Engineer: An arginine on the bacterial SMC-Scp complex subunit ScpB sits among acidic side chains and backbone contacts from a 73-residue minibinder.

The target, ScpB, is: MTLLSQVESILFVASKPLTVKKIAKAIGVSDSEVAEVLKGLSIKYNQPDSGVVILQNNDEWQMVSNPENRAMSEKFLKAEVSGELTRPQLETLTVISYCGPITKPELEQIRGVNCGLILRNLLLRDLVKESEDPSNLLPTYEVTMEYLRHLGIVSVKELPDFEILHNHDYVIKILEQKTTENQ

The starting binder is: NEEERKEFWRRMRRVLRFMILLFKLLGLLPDDEEEDEEYFKEEDKFYGVDDERTPEEIQADLEEGMAIWKAAQ

The two are predicted to dock like this:
């Protein structure tokens, strides 16, 4: 495989900005060779009719969806989340409805797994909202009016066993701890 | 502690059965009983809990939860 093909594949799978040095180390070639290839890839992709473009910010490079398609891409992503939930998504949503307001690390402590992708999905569906209170050190999450409207309730307090689970010692201890534990 | 975590998830598991039923009725979750059973099997293993209730107790708890939800409508 050519160096061009290898660098292209790395940018495609990484889904985050990468430095020339990191790409060069991964392939085992010089920084100057990678830099030359990245210029070639920019010419290849950064065309008016390309659905994919290569961004550069200082020494970081990233392959992304073309910003001129932003409206269409956002419409597609919203349609993708208009369907039925998965059971893990419903589980996370349920934990938030009973234990919220809650930070992402606290949610992950309760669930024992990374919740980043599920939380992003629930935000896009407008079933969960992120706190905008600047006094909080970390954002908190809670269910929305849209969630309540779907369920036909006025408050999460109407959910079965809300007081037992919301005030459960396990939850209270997690919510009262800092995200960094003492030894 | 571990006992508090298990007690929490034992109760939450009961609530999740109700929430799955409710979301199926609302058309927000696929109506697939085999997927439900696979989900709870894996979740019980992951959290280290069992549903100690009989099938009759499970049904009674679901009916109670549905009645509370309907009363809130």
């Amino acid at each position: 495989m050519t160096l061009l093909s290898q660098v292209e594949s790395i940018l495609f799978v990484a889904s985050k900005p990468l430095t020339v040095k990191k790409i060069a180390k991964a392939i085992g070639v010089s920084d100057s060779e990678v830099a030359e290839v990245l210029k070639g890839l920019s010419i290849k992709y950064n065309q008016p009719d390309s659905g994919v473009v290569i961004l550069q910010n200082n020494d970081e490079w990233q392959m992304v969806s073309n910003p001129e398609n932003r409206a269409m891409s956002e419409k597609f992503l919203k349609a993708e989340v208009s369907g039925e939930l998965t059971r893990p998504q419903l589980e996370t949503l349920t934990v938030i409805s009973y234990c919220g307001p809650i930070t992402k690390p606290e949610l992950e402590q309760i669930r024992g797994v990374n919740c980043g992708l599920i939380l992003r999905n629930l935000l896009l569906r407008d079933l969960v909202k992120e706190s905008e209170d600047p006094s909080n050190l970390l954002p908190t999450y809670e269910v929305t009016m849209e969630y309540l409207r779907h369920l036909g309730i006025v408050s999460v307090k109407e959910l079965p066993d809300f007081e037992i689970l919301h005030n459960h010692d396990y939850v209270i201890k997690i919510l009262e701890q800092k995200t960094t534990e003492n030894q | 502690n571990e006992e508090e975590r298990k007690e929490f998830w034992r109760r939450m598991r009961r609530v999740l059965r109700f929430m799955i039923l409710l979301f199926k009725l609302l058309g927000l979750l696929p109506d697939d009983e085999e997927e439900d059973e696979e989900y709870f099997k894996e979740e019980d293993k992951f959290y280290g809990v069992d549903d100690e209730r009989t099938p009759e107790e499970i049904q009674a708890d679901l009916e109670e939860g549905m009645a509370i939800w309907k009363a809130a409508q």

How do they fit together?

Analyst: That arginine is the target's R87, which forms salt bridges with E35 and D36 in the binder's second helix. The binder's first helix lies along a largely hydrophobic surface running from the target's L85 to its Y170. Every structure and outcome here is computed, with binding estimated from a model's rating of the interface rather than measured.

Engineer: The start is our running best. In its first helix, M12 touches the target's Y98 and L165. What does M12F do?

Analyst: The mutant ranks about the same, so it is not kept. The ring lies against the target's E91, T94 and V95 instead, apparently trading one patch for a comparable one.

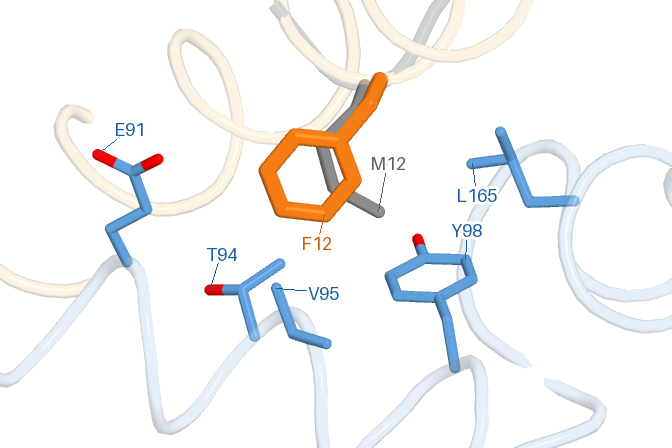
M12F near the target's E91, T94, V95, Y98 and L165, with the old side chain gray, the new one orange and target residues blue. Each close-up shows one of several predicted models, with close polar atoms joined by dashes; some don't hold up in repeat predictions, and the text doesn't count them.

Engineer: A turn along, L16 rests on the target's E91 and T94. What about L16A?

Analyst: Computed binding goes down. Alanine makes no lasting target contact, probably because it is too short to reach the opposing helix.

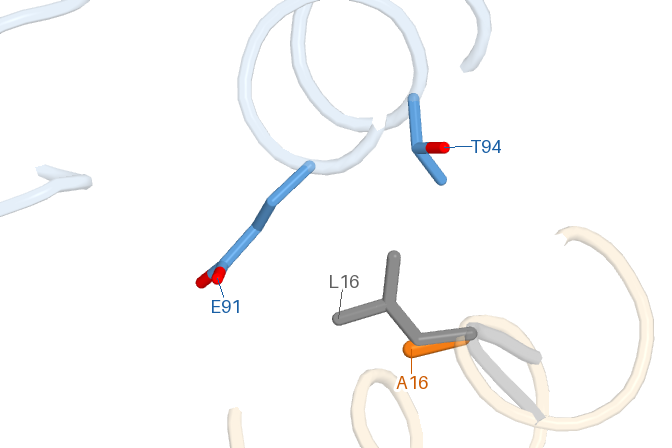
L16A beside the target's E91 and T94.

Engineer: Suppose M12F is paired with P30E. The loop proline touches the target's E84, and its backbone hydrogen-bonds to R87.

Analyst: Predicted affinity holds level, and neither mutation stays. F12 meets the target's E91, T94, V95 and L165. E30 brings a like charge near the target's E84 but keeps the backbone bond, which may be why it is tolerated.

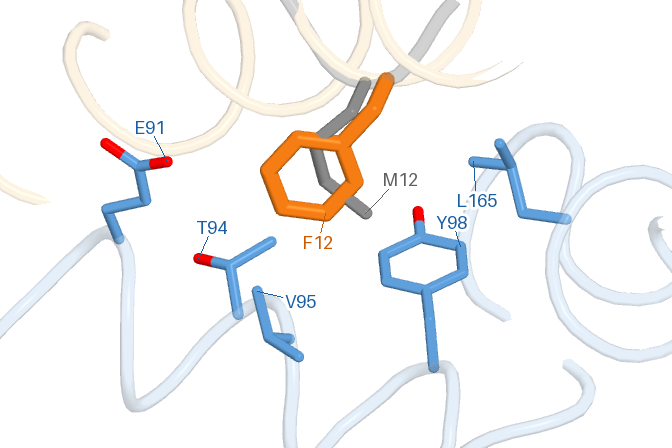
M12F with the target's E91, T94, V95, Y98 and L165.

Engineer: And E7F with F23Y, both in the first helix? E7 only grazes the target's H168, while F23 nestles among its L85, L90, L93 and L151.

Analyst: This mutant ranks lower. F7 leans on H168, and Y23 hydrogen-bonds to the target's Y147 but leaves L93. A hydroxyl may suit this leucine-lined pocket poorly, though the two mutations' effects cannot be separated.

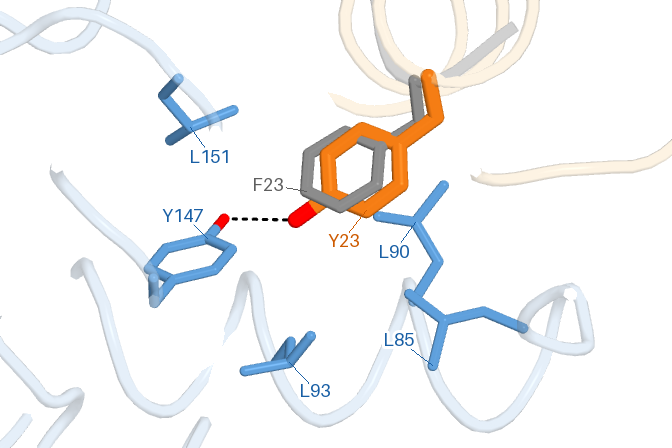
F23Y among the target's L85, L90, L93, Y147 and L151.

Engineer: In the second helix, Y47 hydrogen-bonds to the target's E91 and the backbone of R111. How does Y47V fare?

Analyst: Computed binding is essentially unchanged, so tyrosine stays. Valine has no steady hold on the target, but the binder's K45 gains a salt bridge with E91, which may compensate.

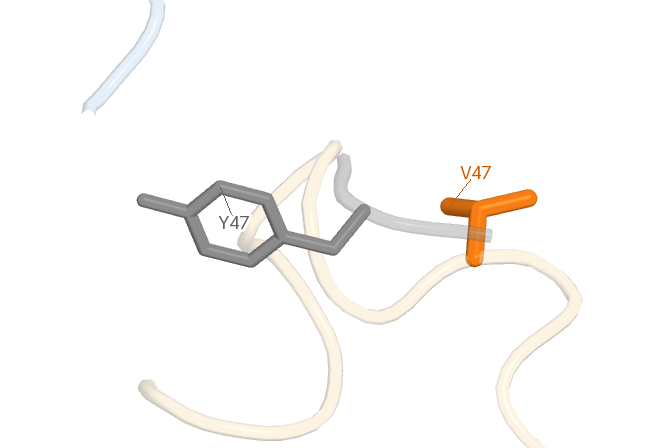
Y47V, with the old binder laid onto the new pose and no target residue close enough to draw.

Engineer: The binder's loop residue D32 bonds to the target's R87 through its backbone. What happens with D32E?

Analyst: It ties with the running best and is set aside. Glutamate keeps both the charge and the backbone bond, so the extra length seems to matter little.

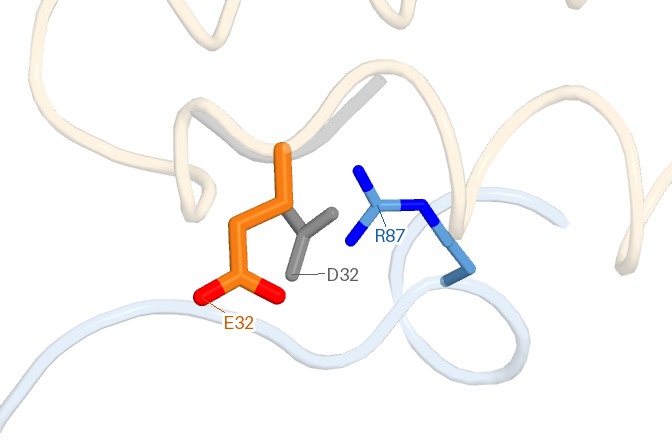
D32E beside the target's R87.

Engineer: Take F8V with Q73N. In the first helix, F8 contacts the target's C99, I110, L165, H168, Y170 and V171. At the binder's tail, Q73 hydrogen-bonds to the target backbone at L151 and G152.

Analyst: Predicted affinity falls sharply. V8 reaches only H168 and Y170, and N73 merely brushes the surface. Both shorter side chains give up contacts, so either could contribute.

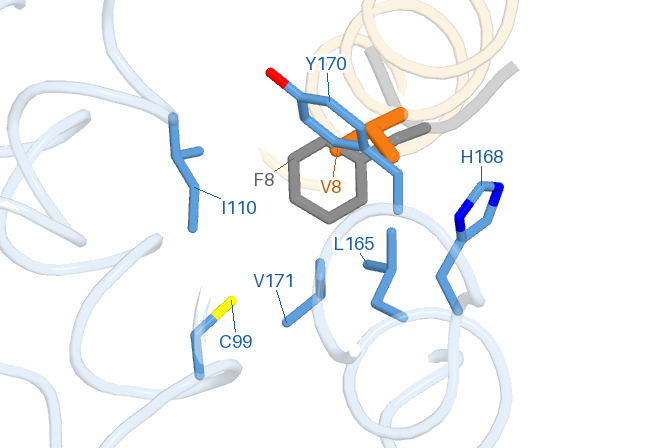
F8V with the target's C99, I110, L165, H168, Y170 and V171.

Engineer: M19, within the first helix, touches the target's L159. What of M19P?

Analyst: That mutant is far inferior by the score. P19 touches the target's L90 instead, and the binder's F23 loses the target's L93. Proline lacks the amide hydrogen a helix needs, so it probably distorts this stretch.

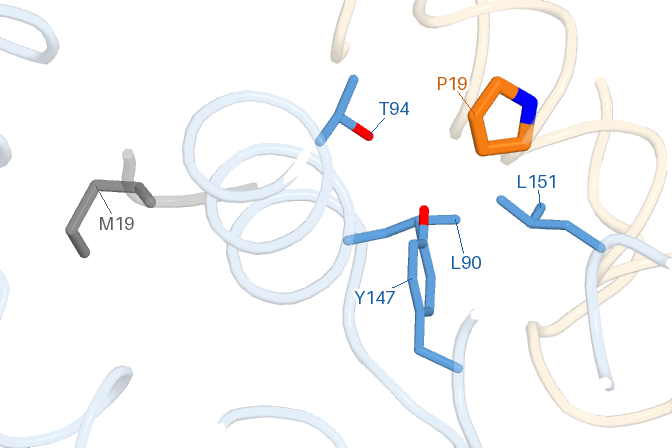
M19P, with the old binder laid onto the new pose, near the target's L90, T94, Y147 and L151.

Engineer: How about L26E with L28W? L26, late in the first helix, rests on the target's L151. The loop's L28 touches the target's H150 and pairs backbone to backbone with L85.

Analyst: The ranking hardly moves, and both leucines stay. E26 just skims H150, while W28 keeps the backbone bond and lies against the target's L85, L127 and H150. The gain and loss may cancel.

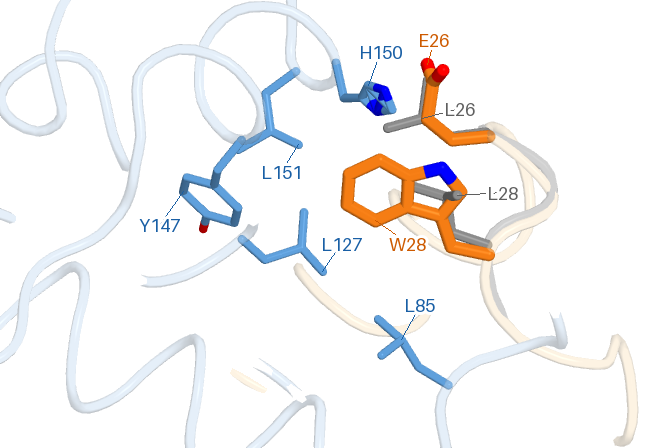
L28W and L26E with the target's L85, L127, Y147, H150 and L151.

Engineer: F18 in the first helix sits against the target's P160. Does F18L matter?

Analyst: It is expected neither to help nor to hurt, and is not adopted. Leucine still meets P160, suggesting that this contact needs no aromatic ring.

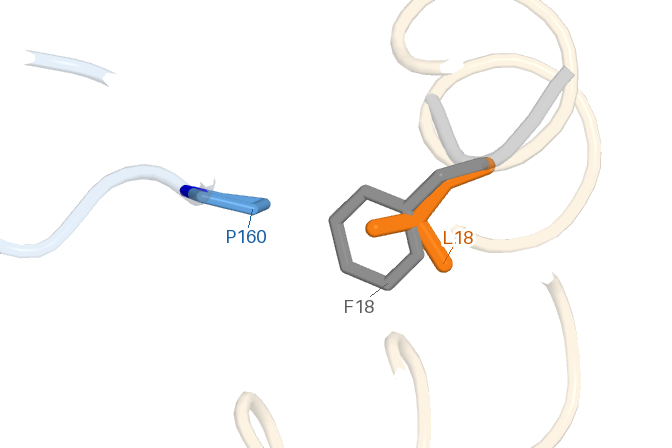
F18L beside the target's P160.

Engineer: Back at the binder's F23, among the target's leucines, what does F23L do?

Analyst: It ranks lower. L23 retains only the target's L90, and the binder's L28 and P30 lose their backbone bonds to the target. The ring's bulk likely fills the pocket and helps seat the neighboring loop.

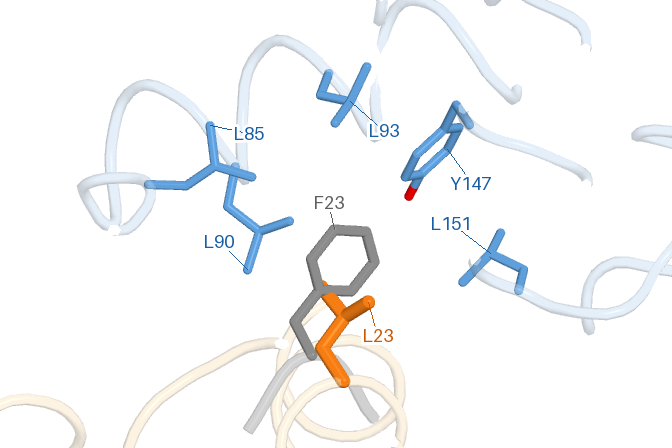
F23L among the target's L85, L90, L93, Y147 and L151.

Engineer: Consider R11M with Y39F. In the first helix, R11 forms a salt bridge with the target's D161 and touches L165. In the second, Y39 lies on the target's R87 and hydrogen-bonds to E91.

Analyst: Predicted affinity stays much the same, so the start remains the running best. The bridge and hydrogen bond go, but M11 meets the target's I164, L165 and H168, and F39 its R87, P88 and E91. Added packing may offset the polar losses.

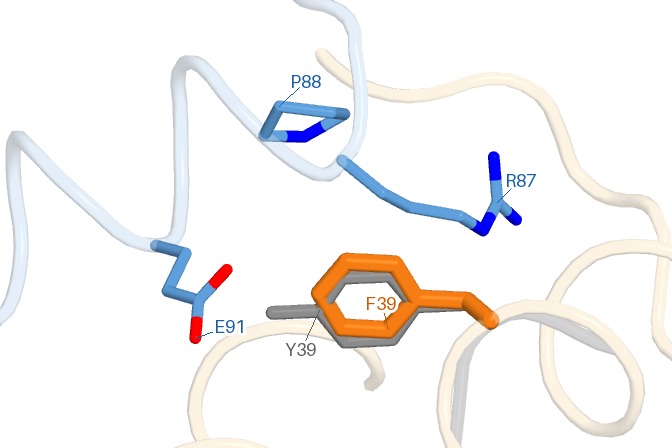
Y39F with the target's R87, P88 and E91.

Engineer: And F23D, at the position facing the target's L85, L90, L93 and L151?

Analyst: It is expected to hurt. D23 hydrogen-bonds to the target's Y147 but keeps only L90 among those leucines. That bond probably cannot repay the lost packing and the cost of a charge in a greasy pocket.

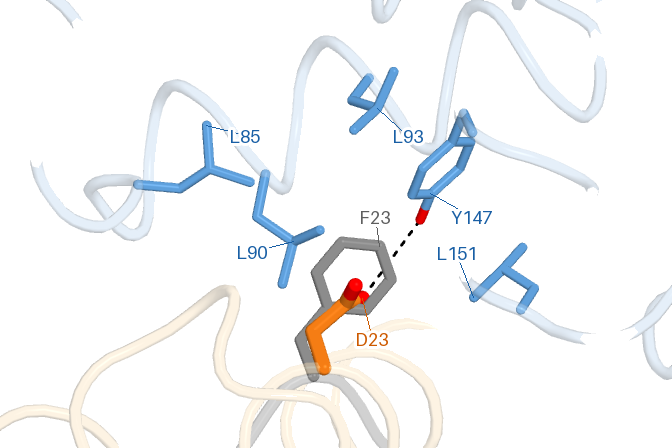
F23D among the target's L85, L90, L93, Y147 and L151.

Engineer: What about F8W with Q59E? F8 occupies the target's patch around I110, L165 and Y170, while Q59, in the third helix, has no regular target contact.

Analyst: Computed binding goes up, and this mutant becomes the running best. W8 keeps phenylalanine's partners, adds the target's V95 and hydrogen-bonds to the backbone of L165. E59 still makes no steady contact, so tryptophan is the likelier cause, though that is not isolated.

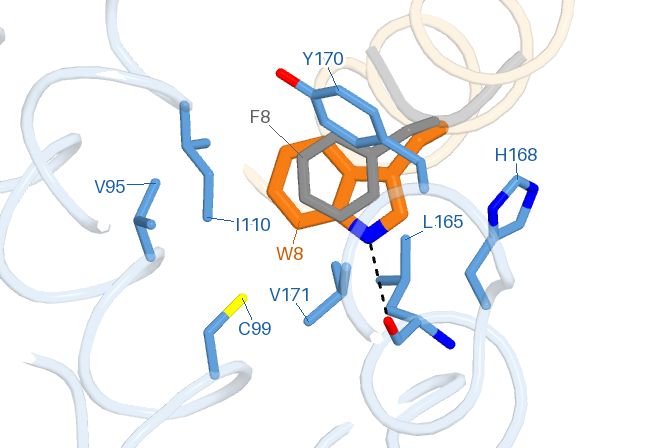
F8W with the target's V95, C99, I110, L165, H168, Y170 and V171.

Engineer: From there, what does W8M do, replacing that ring and its bond to the target's L165?

Analyst: Predicted affinity rises, giving a new running best that carries M8 and E59. Methionine touches just the target's L165, H168 and Y170, while the binder's M12 shifts from the target's Y98 to V95. These contacts do not explain the gain, though a long, flexible chain might settle with less strain.

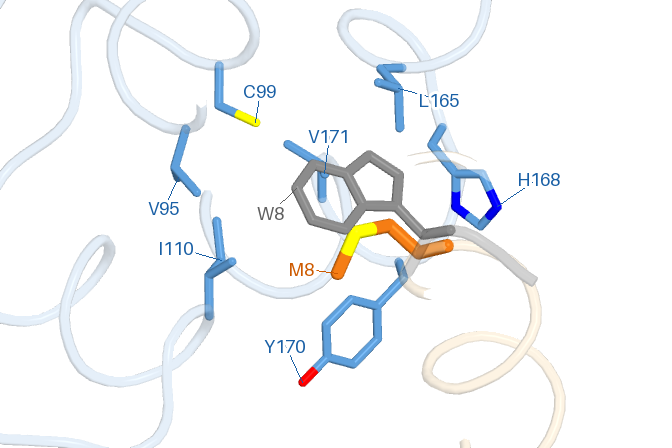
W8M with the target's V95, C99, I110, L165, H168, Y170 and V171.

Engineer: On that design, how do E7W and F18L fare together? E7 scarcely reaches the target's H168, and F18 rests on its P160.

Analyst: The mutant ranks far lower and is dropped. W7 lies against H168 and L18 keeps P160, but the binder's R5 loses the target's Y170, and its W9 loses a hydrogen bond to the target's I110 backbone. F18L alone is neutral on the starting design, so a bulky W7 may be unsettling this end of the helix, although the background differs.

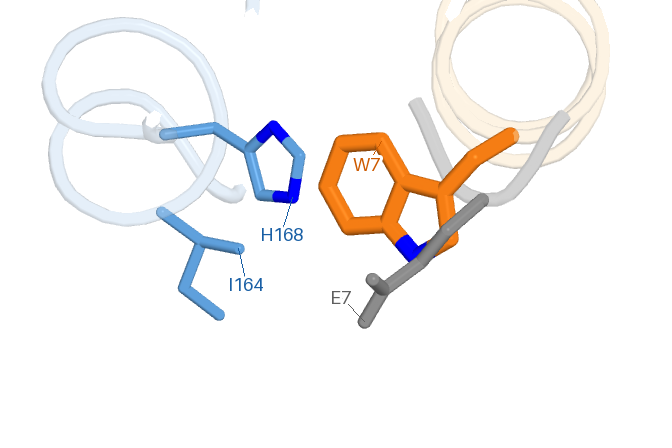
E7W near the target's I164 and H168.

Engineer: Which design is best overall?

Analyst: The one carrying F8M and Q59E relative to the start. It ranks higher than the start, and its interface is confidently predicted.

Its sequence is: NEEERKEMWRRMRRVLRFMILLFKLLGLLPDDEEEDEEYFKEEDKFYGVDDERTPEEIEADLEEGMAIWKAAQ

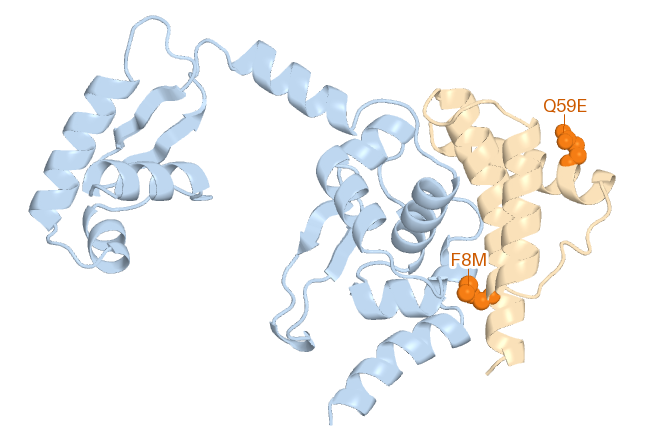
The whole final complex, with the target pale blue, the binder pale orange and the side chains changed by F8M and Q59E as orange spheres.

Engineer: So what does this target want from a binder?

Analyst: The predictions favor an unbroken first helix with a hydrophobic face. Phenylalanine suits position 23, in the target's leucine pocket, and position 16 prefers leucine's reach to alanine. Position 8 favors a side chain long enough to meet the target's L165, with methionine the best of those tried. The best design also keeps loop backbone bonds to the target's L85 and R87, and its own E35 and D36 beside that arginine, though no mutant tests those acids.

Binder positions 12, 18, 32 and 47 tolerate the single changes tried, as do 11, 26, 28, 30 and 39 within paired mutants. The predictions argue against proline at 19 and smaller or charged residues at 23. Less certainly, because each comes with another mutation, they disfavor tyrosine at 23, valine at 8, asparagine at 73 and large aromatics at 7.